# Sequential single-residue variants of a helical minibinder against a bacterial transcriptional regulator

Target, a bacterial transcriptional regulator: MANEICPVRDVIARISDKWSILSIYALGAYGKLRFSELIHKIDGISHRMLTVTLRNLEGDGYIKRTVYAEVPPRVDYELTELGRSLMQELSGIIGWAEKNGKEILAFRNKK

Starting minibinder: SSAIISLAKYFAYEAKRLAEEMDLSDDEELQLASDAYDVIEELEEVVEKAKKGEDEEELAKELRKLIQQYLEIREFFREVRARKAQ

Predicted starting complex, target first:
């Protein structure tokens, strides 16, 4: 109880950005992907931003990075079990956003 | 077209040269090398599609995206190396 605010706030803060949500969604929707495939799935993300995003997600245990010892080198990303449980929760929010997005934009544009 | 093939081959060669400079024992450089080789593979696909006479406008659009990815990889690699030189 006393420590609930710290961990909840921290977890939310570290995944609440657009790029983290879209990265988890892409890996949940398409499975194991290479970095270049994620760039193609996430419209507008830069190489630098995806690098930072994936590093943070890996550090928190939502994704795992697999390096294949081959020539040329290959690196794949996929959701962990924890990441898949987060994706399950996010899919509801994404569905809600898809359903309500036009209405929200209409309100924003009324001014 | 001949221009799309020429540019795709040029940037595939440049991306290969860049990837060959990377230190695969360094995690950041290994990632960049993997990314560069992915771009090379996609550029080679653009070459093959262009040889078959596929939609030139769509291939030019794909080529521009791949060139941009190469430039971002190159920029990031230069930043990684600059950080290590400090």
């Amino acid at each position: 109880m006393a420590n609930e605010i710290c961990p909840v706030r921290d977890v939310i803060a570290r995944i609440s950005d657009k790029w983290s949500i879209l990265s988890i969604y892409a890996l949940g929707a398409y499975g194991k992907l290479r970095f270049s495939e994620l760039i193609h799935k996430i419209d507008g993300i830069s190489h630098r931003m995806l690098t930072v995003t994936l590093r943070n997600l890996e550090g928190d245990g939502y994704i795992k990075r697999t390096v294949y010892a081959e020539v040329p080198p290959r690196v794949d990303y996929e959701l962990t079990e924890l990441g898949r449980s987060l994706m399950q929760e996010l899919s509801g929010i994404i569905g809600w956003a898809e359903k309500n997005g036009k209405e929200i934009l209409a309100f924003r544009n009324k001014k | 077209s001949s221009a799309i093939i020429s540019l795709a081959k040029y940037f595939a060669y440049e991306a290969k040269r860049l990837a060959e400079e990377m230190d695969l024992s360094d995690d950041e450089e290994l990632q960049l090398a993997s990314d560069a080789y992915d771009v090379i593979e996609e550029l080679e696909e653009v070459v093959e599609k262009a040889k078959k006479g596929e939609d030139e406008e769509e291939l030019a659009k794909e080529l521009r995206k791949l060139i941009q990815q190469y430039l971002e990889i190159r920029e990031f690699f230069r930043e990684v190396r600059a950080r290590k030189a400090q």

The structures and the binding outcomes in this note all come from computational prediction; none has been measured.

## 1. S34A

The first variant carries the substitution S34A in binder helix 2, and it is predicted to be harmless: affinity stays about level with the starting design, which remains the running best. In the starting design, the side chain of binder S34 hydrogen-bonds to the backbone of target P73 and V75 and also rests against P73. Alanine cannot make those hydrogen bonds, but it sits against target P73 and R74. Elsewhere, binder E28 loses its salt bridge with target R55, and binder F76 loses its contact with target R48. The likely inference is that small, nonpolar contact makes up for the lost polar contact here.

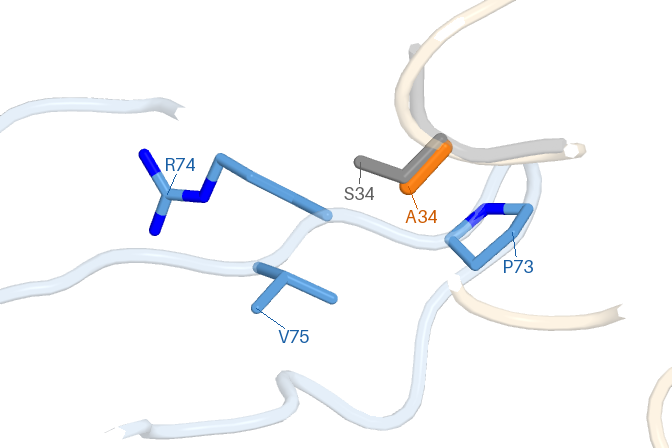
Close-up of S34A with target residues P73, R74 and V75 in blue, the old side chain in gray and the new one in orange. Here and below, any dashes link polar atoms that lie close in one sampled model; the text follows the consensus of the predictions, so the two can differ.

## 2. Q31M

Q31M, also in binder helix 2, is predicted to bind more weakly than the running best, so Q31 is kept. The glutamine hydrogen-bonds to target R65 and Y77 and lies against target V75, combining polar and nonpolar contact. With methionine, the prediction no longer settles on a dependable arrangement of the two chains, so no new contacts can be read. Methionine is of similar length but has no amide, and the loss of hydrogen bonding to R65 and Y77 is a plausible reason for the decrease.

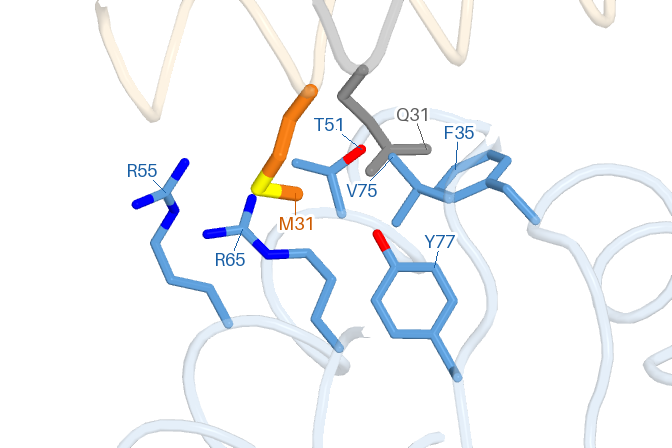
Close-up of Q31M with target residues F35, T51, R55, R65, V75 and Y77.

## 3. D27H

Replacing the aspartate near the start of binder helix 2 with histidine, D27H, is predicted to be harmful, and the running best is unchanged. Binder D27 forms a salt bridge with target R65. The histidine variant gives no reliable placement against the target, so its contacts remain unknown. Histidine lacks the negative charge of aspartate and can itself become positive, which probably suits an arginine partner poorly.

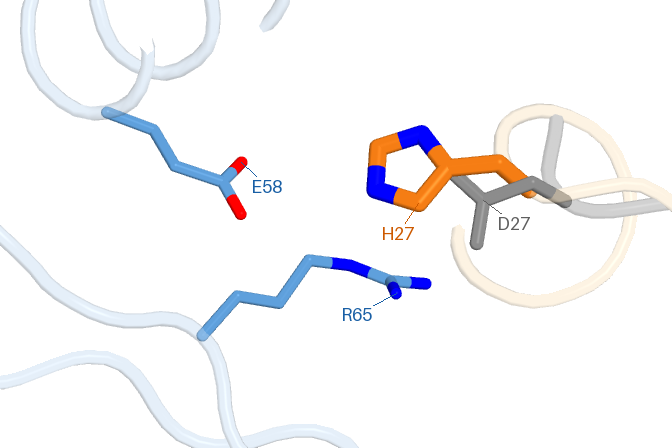
Close-up of D27H with target residues E58 and R65.

## 4. E28P

For E28P, one position further along binder helix 2, predicted affinity decreases, and the substitution is not carried forward. Binder E28 makes a salt bridge with target R55, which proline, having no charge, cannot replace. The modelled complex is too uncertain to show what proline does instead. The S34A variant of the starting design loses the same salt bridge without a predicted penalty, so that loss alone may not account for the result. Proline also restricts the backbone, which may contribute.

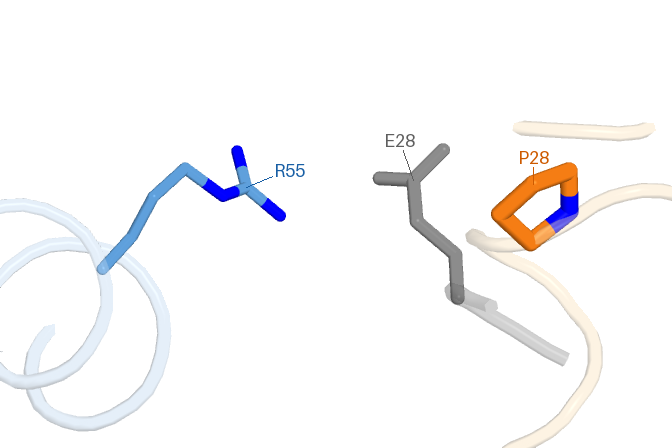
Close-up of E28P, with the variant laid onto the pose of the earlier design and target residue R55 drawn.

## 5. S34N

S34N returns to the position of the first variant, this time with a larger polar residue, and is computed to be strongly unfavorable. The running best keeps S34, whose side chain hydrogen-bonds to the backbone of target P73 and V75 and touches P73. Asparagine can hydrogen-bond too, yet the prediction finds no trustworthy interface for it. Since alanine is tolerated at this position, size is a more likely problem than lost polarity: asparagine may be too bulky for the space beside the target's P73 loop.

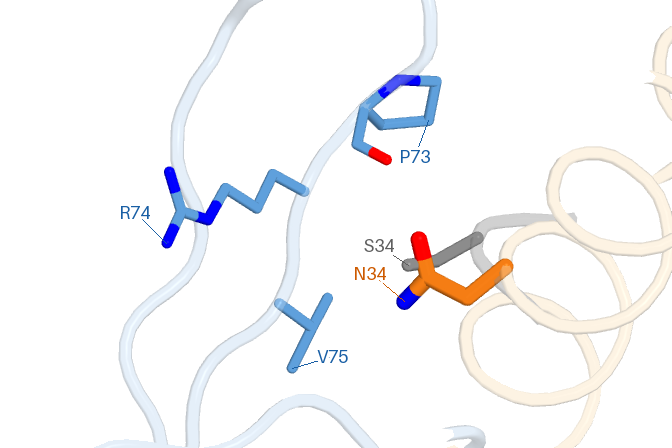
Close-up of S34N with target residues P73, R74 and V75.

## 6. E72L

In binder helix 3, E72L is predicted to destabilize the complex by a large margin, and E72 stays in the running best. The glutamate side chain hydrogen-bonds to the backbone of target H47. Leucine is nonpolar and cannot do so, and the variant yields no interface that can be read with confidence. The loss of a polar, charged group next to H47 is the simplest inference, although the missing contacts leave it untested.

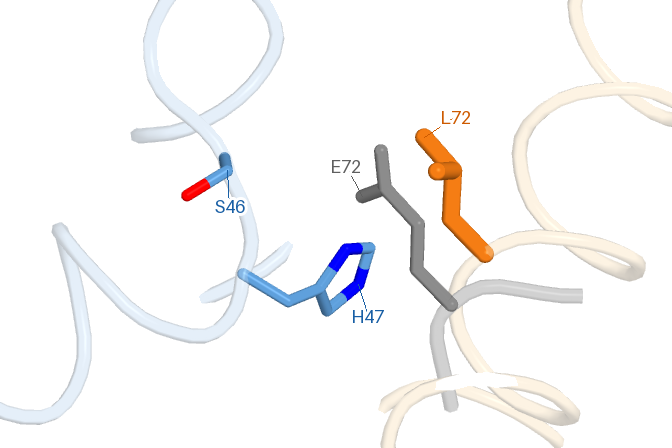
Close-up of E72L with target residues S46 and H47.

## 7. L30I

L30I exchanges two hydrophobic residues of the same size in binder helix 2, and predicted affinity is essentially unchanged; the running best is retained. Leucine lies against target V67 and P73, and isoleucine does the same. The backbone of binder D27 gains a hydrogen bond to target R65, with no visible benefit to the outcome. The patch formed by V67 and P73 probably needs a greasy side chain of this size more than it needs one particular branching pattern.

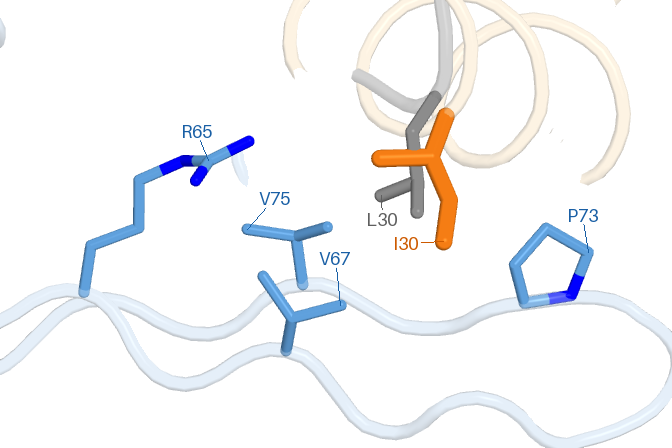
Close-up of L30I with target residues R65, V67, P73 and V75.

## 8. A33L

The variant A33L is predicted to bind more weakly, which leaves the running best in place. Binder A33, in helix 2, has only a slight contact with target P73. Leucine offers more hydrophobic surface, but the model does not arrive at a consistent docked arrangement with it. The added bulk may crowd a place where the helix already runs close to the target.

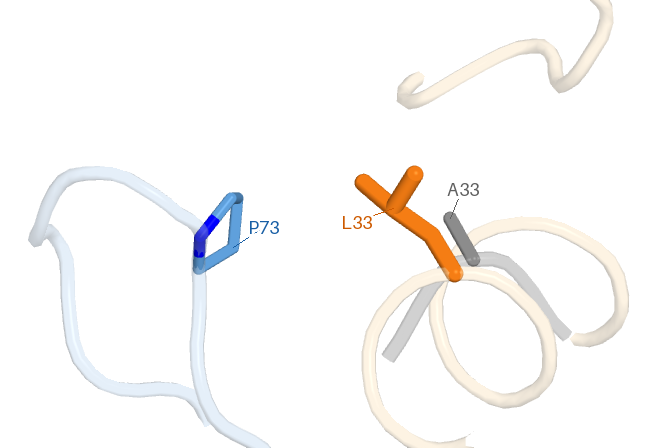
Close-up of A33L with target residue P73.

## 9. F76N

F76N, in binder helix 3, is predicted to be harmless, neither improving on the running best nor falling clearly behind it. Binder F76 lies against target H47, R48 and T51. Asparagine gives up that aromatic surface but hydrogen-bonds to target H47 and R48, while neighboring binder I73 now touches H47. The salt bridge between binder E28 and target R55 is lost. New polar contacts may offset the lost ring, since H47 and R48 can both take part in hydrogen bonds.

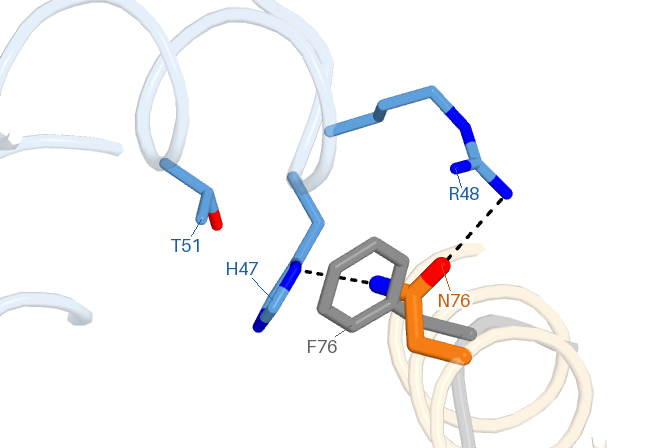
Close-up of F76N with target residues H47, R48 and T51.

## 10. F76W

A larger aromatic residue at the same position, F76W, also leaves predicted affinity about where it was, and F76 remains. Tryptophan keeps the contacts with target R48 and T51 but not the one with H47, which binder I73 now touches instead. The extra ring surface brings no predicted gain, perhaps because one contact is simply traded for another.

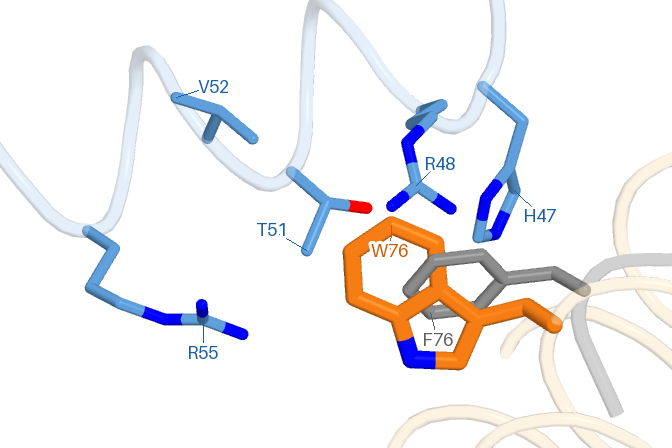
Close-up of F76W with target residues H47, R48, T51, V52 and R55.

## 11. D35E

D35E is predicted to bind more tightly than the starting design, and it becomes the new running best. In binder helix 2, D35 touches target F35 and hydrogen-bonds to target H47. Glutamate keeps both interactions and also lies against H47. Around it, binder K65 gains a hydrogen bond to target H40. Binder S34 exchanges its hydrogen bonds to the backbone of target P73 and V75 for contact with the side chains of R74 and V75, and binder Q31 loses its contact with V75. Glutamate carries the same charge on a longer side chain, which probably lets it cover H47 more fully.

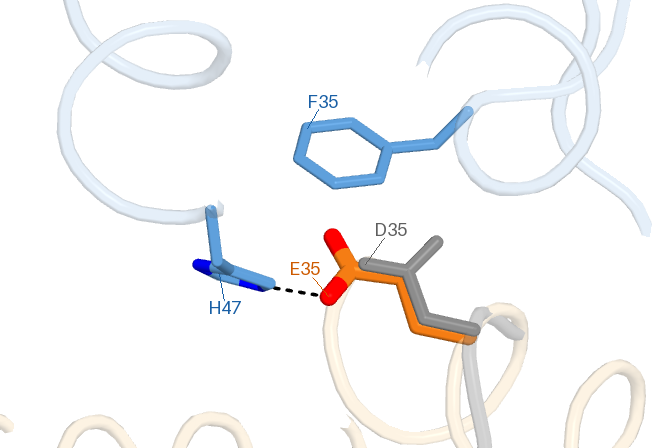
Close-up of D35E with target residues F35 and H47.

## 12. I73A

On the D35E background, I73A in binder helix 3 is computed to be unfavorable, so I73 is kept. The direct contact hardly explains this, because both isoleucine and alanine only graze target H47. Other changes point both ways. Binder K65 loses its hydrogen bond to target H40 and binder F76 its contact with target R48, while binder Q31 regains contact with V75 and binder S34 a hydrogen bond to the backbone of V75. Alanine's smaller hydrophobic surface may weaken the support around this part of helix 3.

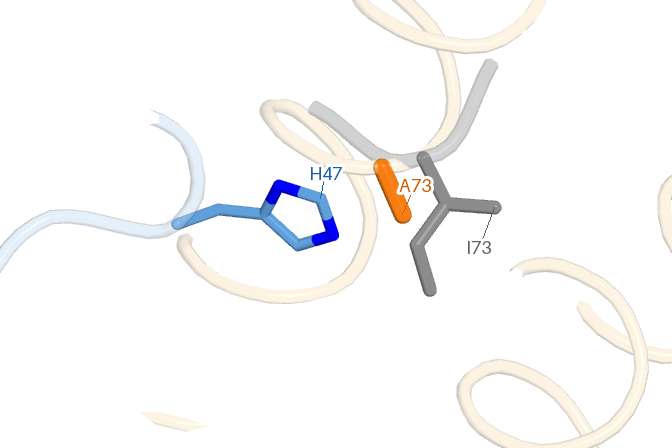
Close-up of I73A with target residue H47.

## 13. S34A

S34A is made again, now alongside E35, and this time predicted affinity increases; the running best now carries D35E + S34A. Binder S34 no longer hydrogen-bonds to the target backbone in this background and only touches target R74 and V75. Alanine keeps those contacts and adds one with P73. With no serine hydrogen bonds left to lose, the small nonpolar side chain is probably the better match for this surface.

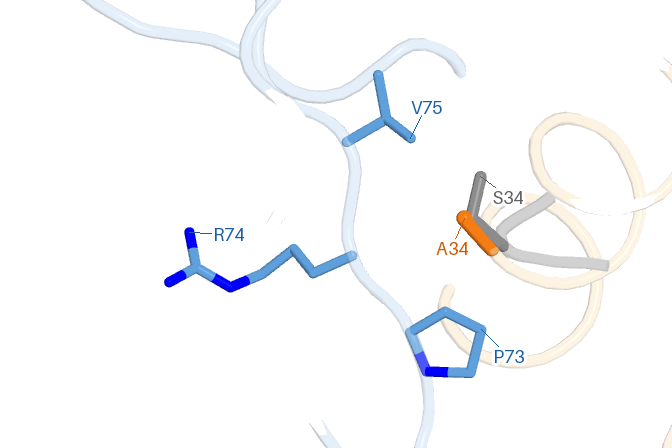
Close-up of S34A with target residues P73, R74 and V75.

## 14. D38N

D38N, in binder helix 2, is predicted to be very harmful, and the running best keeps the aspartate. Binder D38 lies against target R34 and forms a salt bridge with it. Asparagine is almost the same size but uncharged, and the model gives no dependable interface for the variant. With size so nearly matched, the lost negative charge opposite R34 is the likeliest cause.

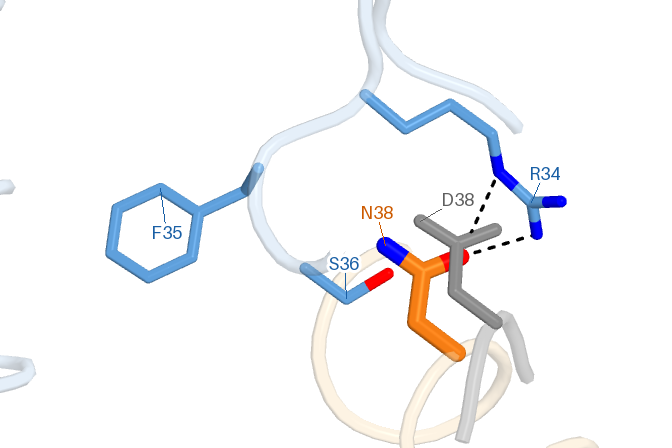
Close-up of D38N with target residues R34, F35 and S36.

## 15. Q31I

Q31I tests a second hydrophobic residue at binder position 31, and it too is predicted to bind more weakly; Q31 is retained. The glutamine's hydrogen bonds to target R65 and Y77 disappear along with its contact with V75, and isoleucine only rests against R65. Nearby, binder D27 loses its salt bridge with R65 and binder L24 its contact with P73. As with methionine, a side chain without hydrogen-bonding groups appears poorly suited to the polar R65 and Y77.

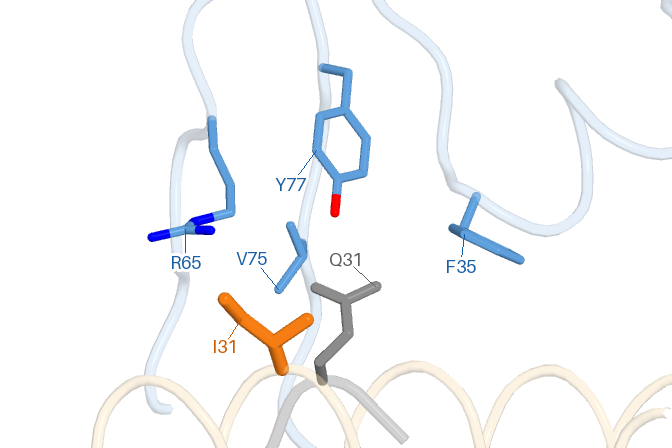
Close-up of Q31I with target residues F35, R65, V75 and Y77.

## 16. E35Q

E35Q removes the charge from the glutamate introduced earlier, and a large drop in affinity is predicted, so E35 stays. The direct contacts do not explain it: glutamine, like glutamate, touches target F35 and hydrogen-bonds to target H47. Binder Q69 loses contact with target I39, but binder Q31, D38 and I73 gain contacts with target R65, S36 and H47 respectively. The lost negative charge is the clearest chemical difference and may matter beyond what these contacts show.

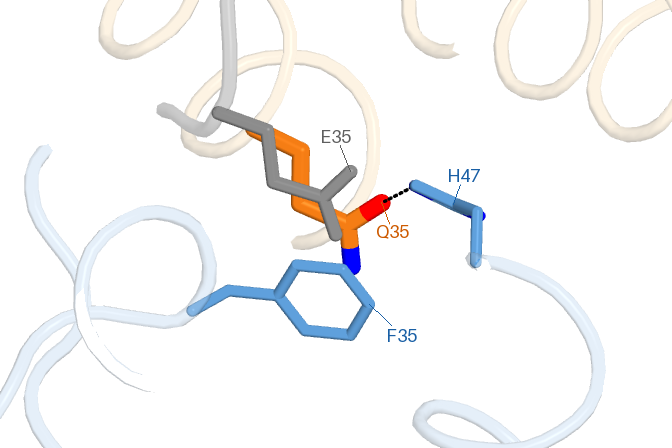
Close-up of E35Q with target residues F35 and H47.

## 17. Q69Y

Q69Y, in binder helix 3, is predicted to stabilize the complex and joins the running best, which now reads D35E + S34A + Q69Y. Binder Q69 touches target I39 and hydrogen-bonds to target H40. Tyrosine gives up that hydrogen bond but lies against both S36 and I39, and binder D38 also gains contact with S36. There are losses: binder A34 leaves V75, and binder E41 loses a salt bridge with target R34. The broad aromatic side chain probably covers this helical surface better than glutamine does.

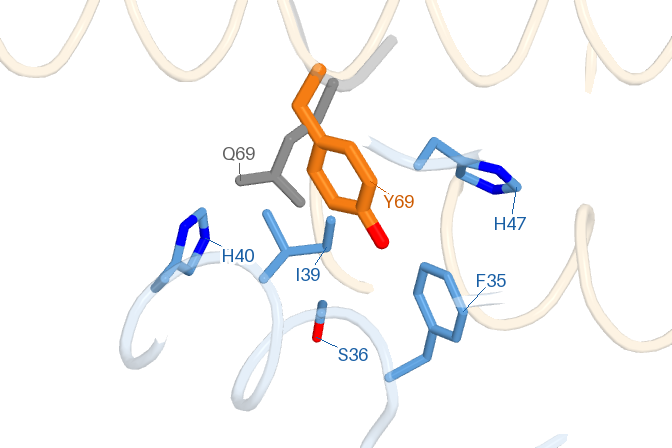
Close-up of Q69Y with target residues F35, S36, I39, H40 and H47.

## 18. L66I

The variant L66I is computed to be favorable and becomes the running best. Its own contacts say little, since binder L66 only grazes target H40 and isoleucine has no lasting contact with the target. The visible change is at binder Y69, which now lies against H40. The benefit may therefore be indirect, with the differently shaped side chain letting the tyrosine settle closer, but the contacts do not prove this.

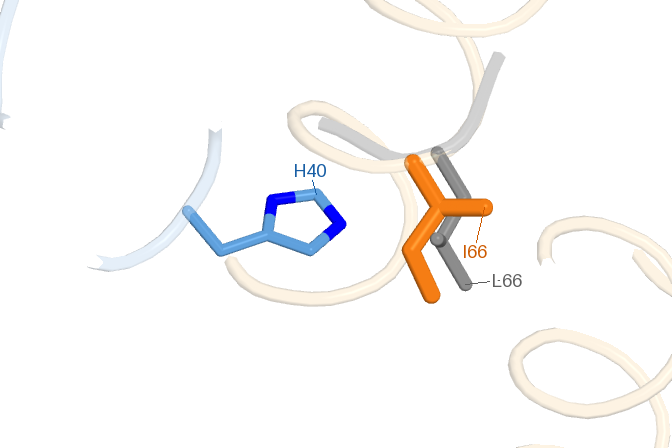
Close-up of L66I with target residue H40.

## 19. F76L

F76L is predicted to be harmful on this background, and F76 is kept. Both phenylalanine and leucine touch target H47. Binder A34 gains contact with target R74 and binder E41 regains its salt bridge with R34, while binder Q31 loses V75 and binder Y69 loses F35. Leucine has no aromatic ring, which may matter beside H47. Asparagine, however, was tolerated here in the starting design, so the background may also play a part.

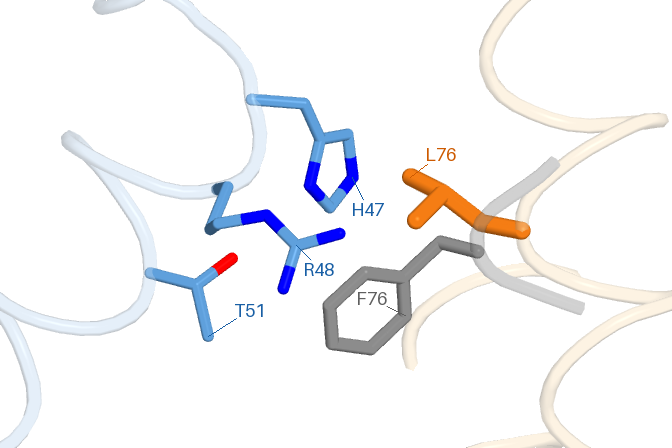
Close-up of F76L with target residues H47, R48 and T51.

## Overall best design

The overall best is the design with D35E + S34A + Q69Y + L66I, predicted to bind far more tightly than the starting design, with a confidently modelled interface.

Final design: SSAIISLAKYFAYEAKRLAEEMDLSDDEELQLAAEAYDVIEELEEVVEKAKKGEDEEELAKELRKIIQYYLEIREFFREVRARKAQ

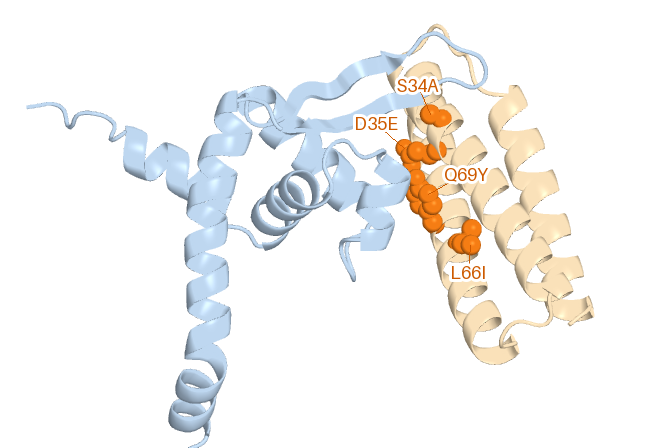
The whole final complex, with the target in pale blue, the binder in pale orange and the side chains that differ from the start shown as orange spheres.

## What this target wants from a binder

The predictions favor a binder that sets negative charges opposite the target's arginines. Binder D38 pairs with R34, D27 with R65, E28 with R55 and E79 with R48. Neutralizing D38 carries a large predicted cost, and changing D27 or E28 is also unfavorable, although the E28 result may partly reflect proline itself. E79 was never varied.

Around target H47, the predictions favor glutamate at binder position 35, long enough to cover the histidine and still charged; both the shorter aspartate and the neutral glutamine do worse. E72 is also best kept, since leucine there is strongly disfavored. At position 76, phenylalanine is a safe choice. Tryptophan and asparagine were neutral in the starting design, while leucine was harmful in a later one, so the exact requirement is unsettled.

Beside the target's P73 loop, position 34 favors a small residue. Alanine is neutral or helpful depending on the background, and asparagine is strongly disfavored. Leucine at position 33 is also unfavorable. Position 30 accepts leucine or isoleucine against V67 and P73, whereas position 31 favors glutamine, which can hydrogen-bond to R65 and Y77 while touching V75; two purely hydrophobic replacements both fall short.

On the target helix bearing S36, I39 and H40, a broad aromatic residue at binder position 69 is favored over glutamine. Isoleucine at position 66 helps further, perhaps by way of that tyrosine, and I73 is better left as it is than cut back to alanine. In general, the predictions advise against removing charge opposite arginine, adding bulk where the helix runs close to the P73 loop, and giving up hydrogen bonds to R65 and Y77 for greasy surface.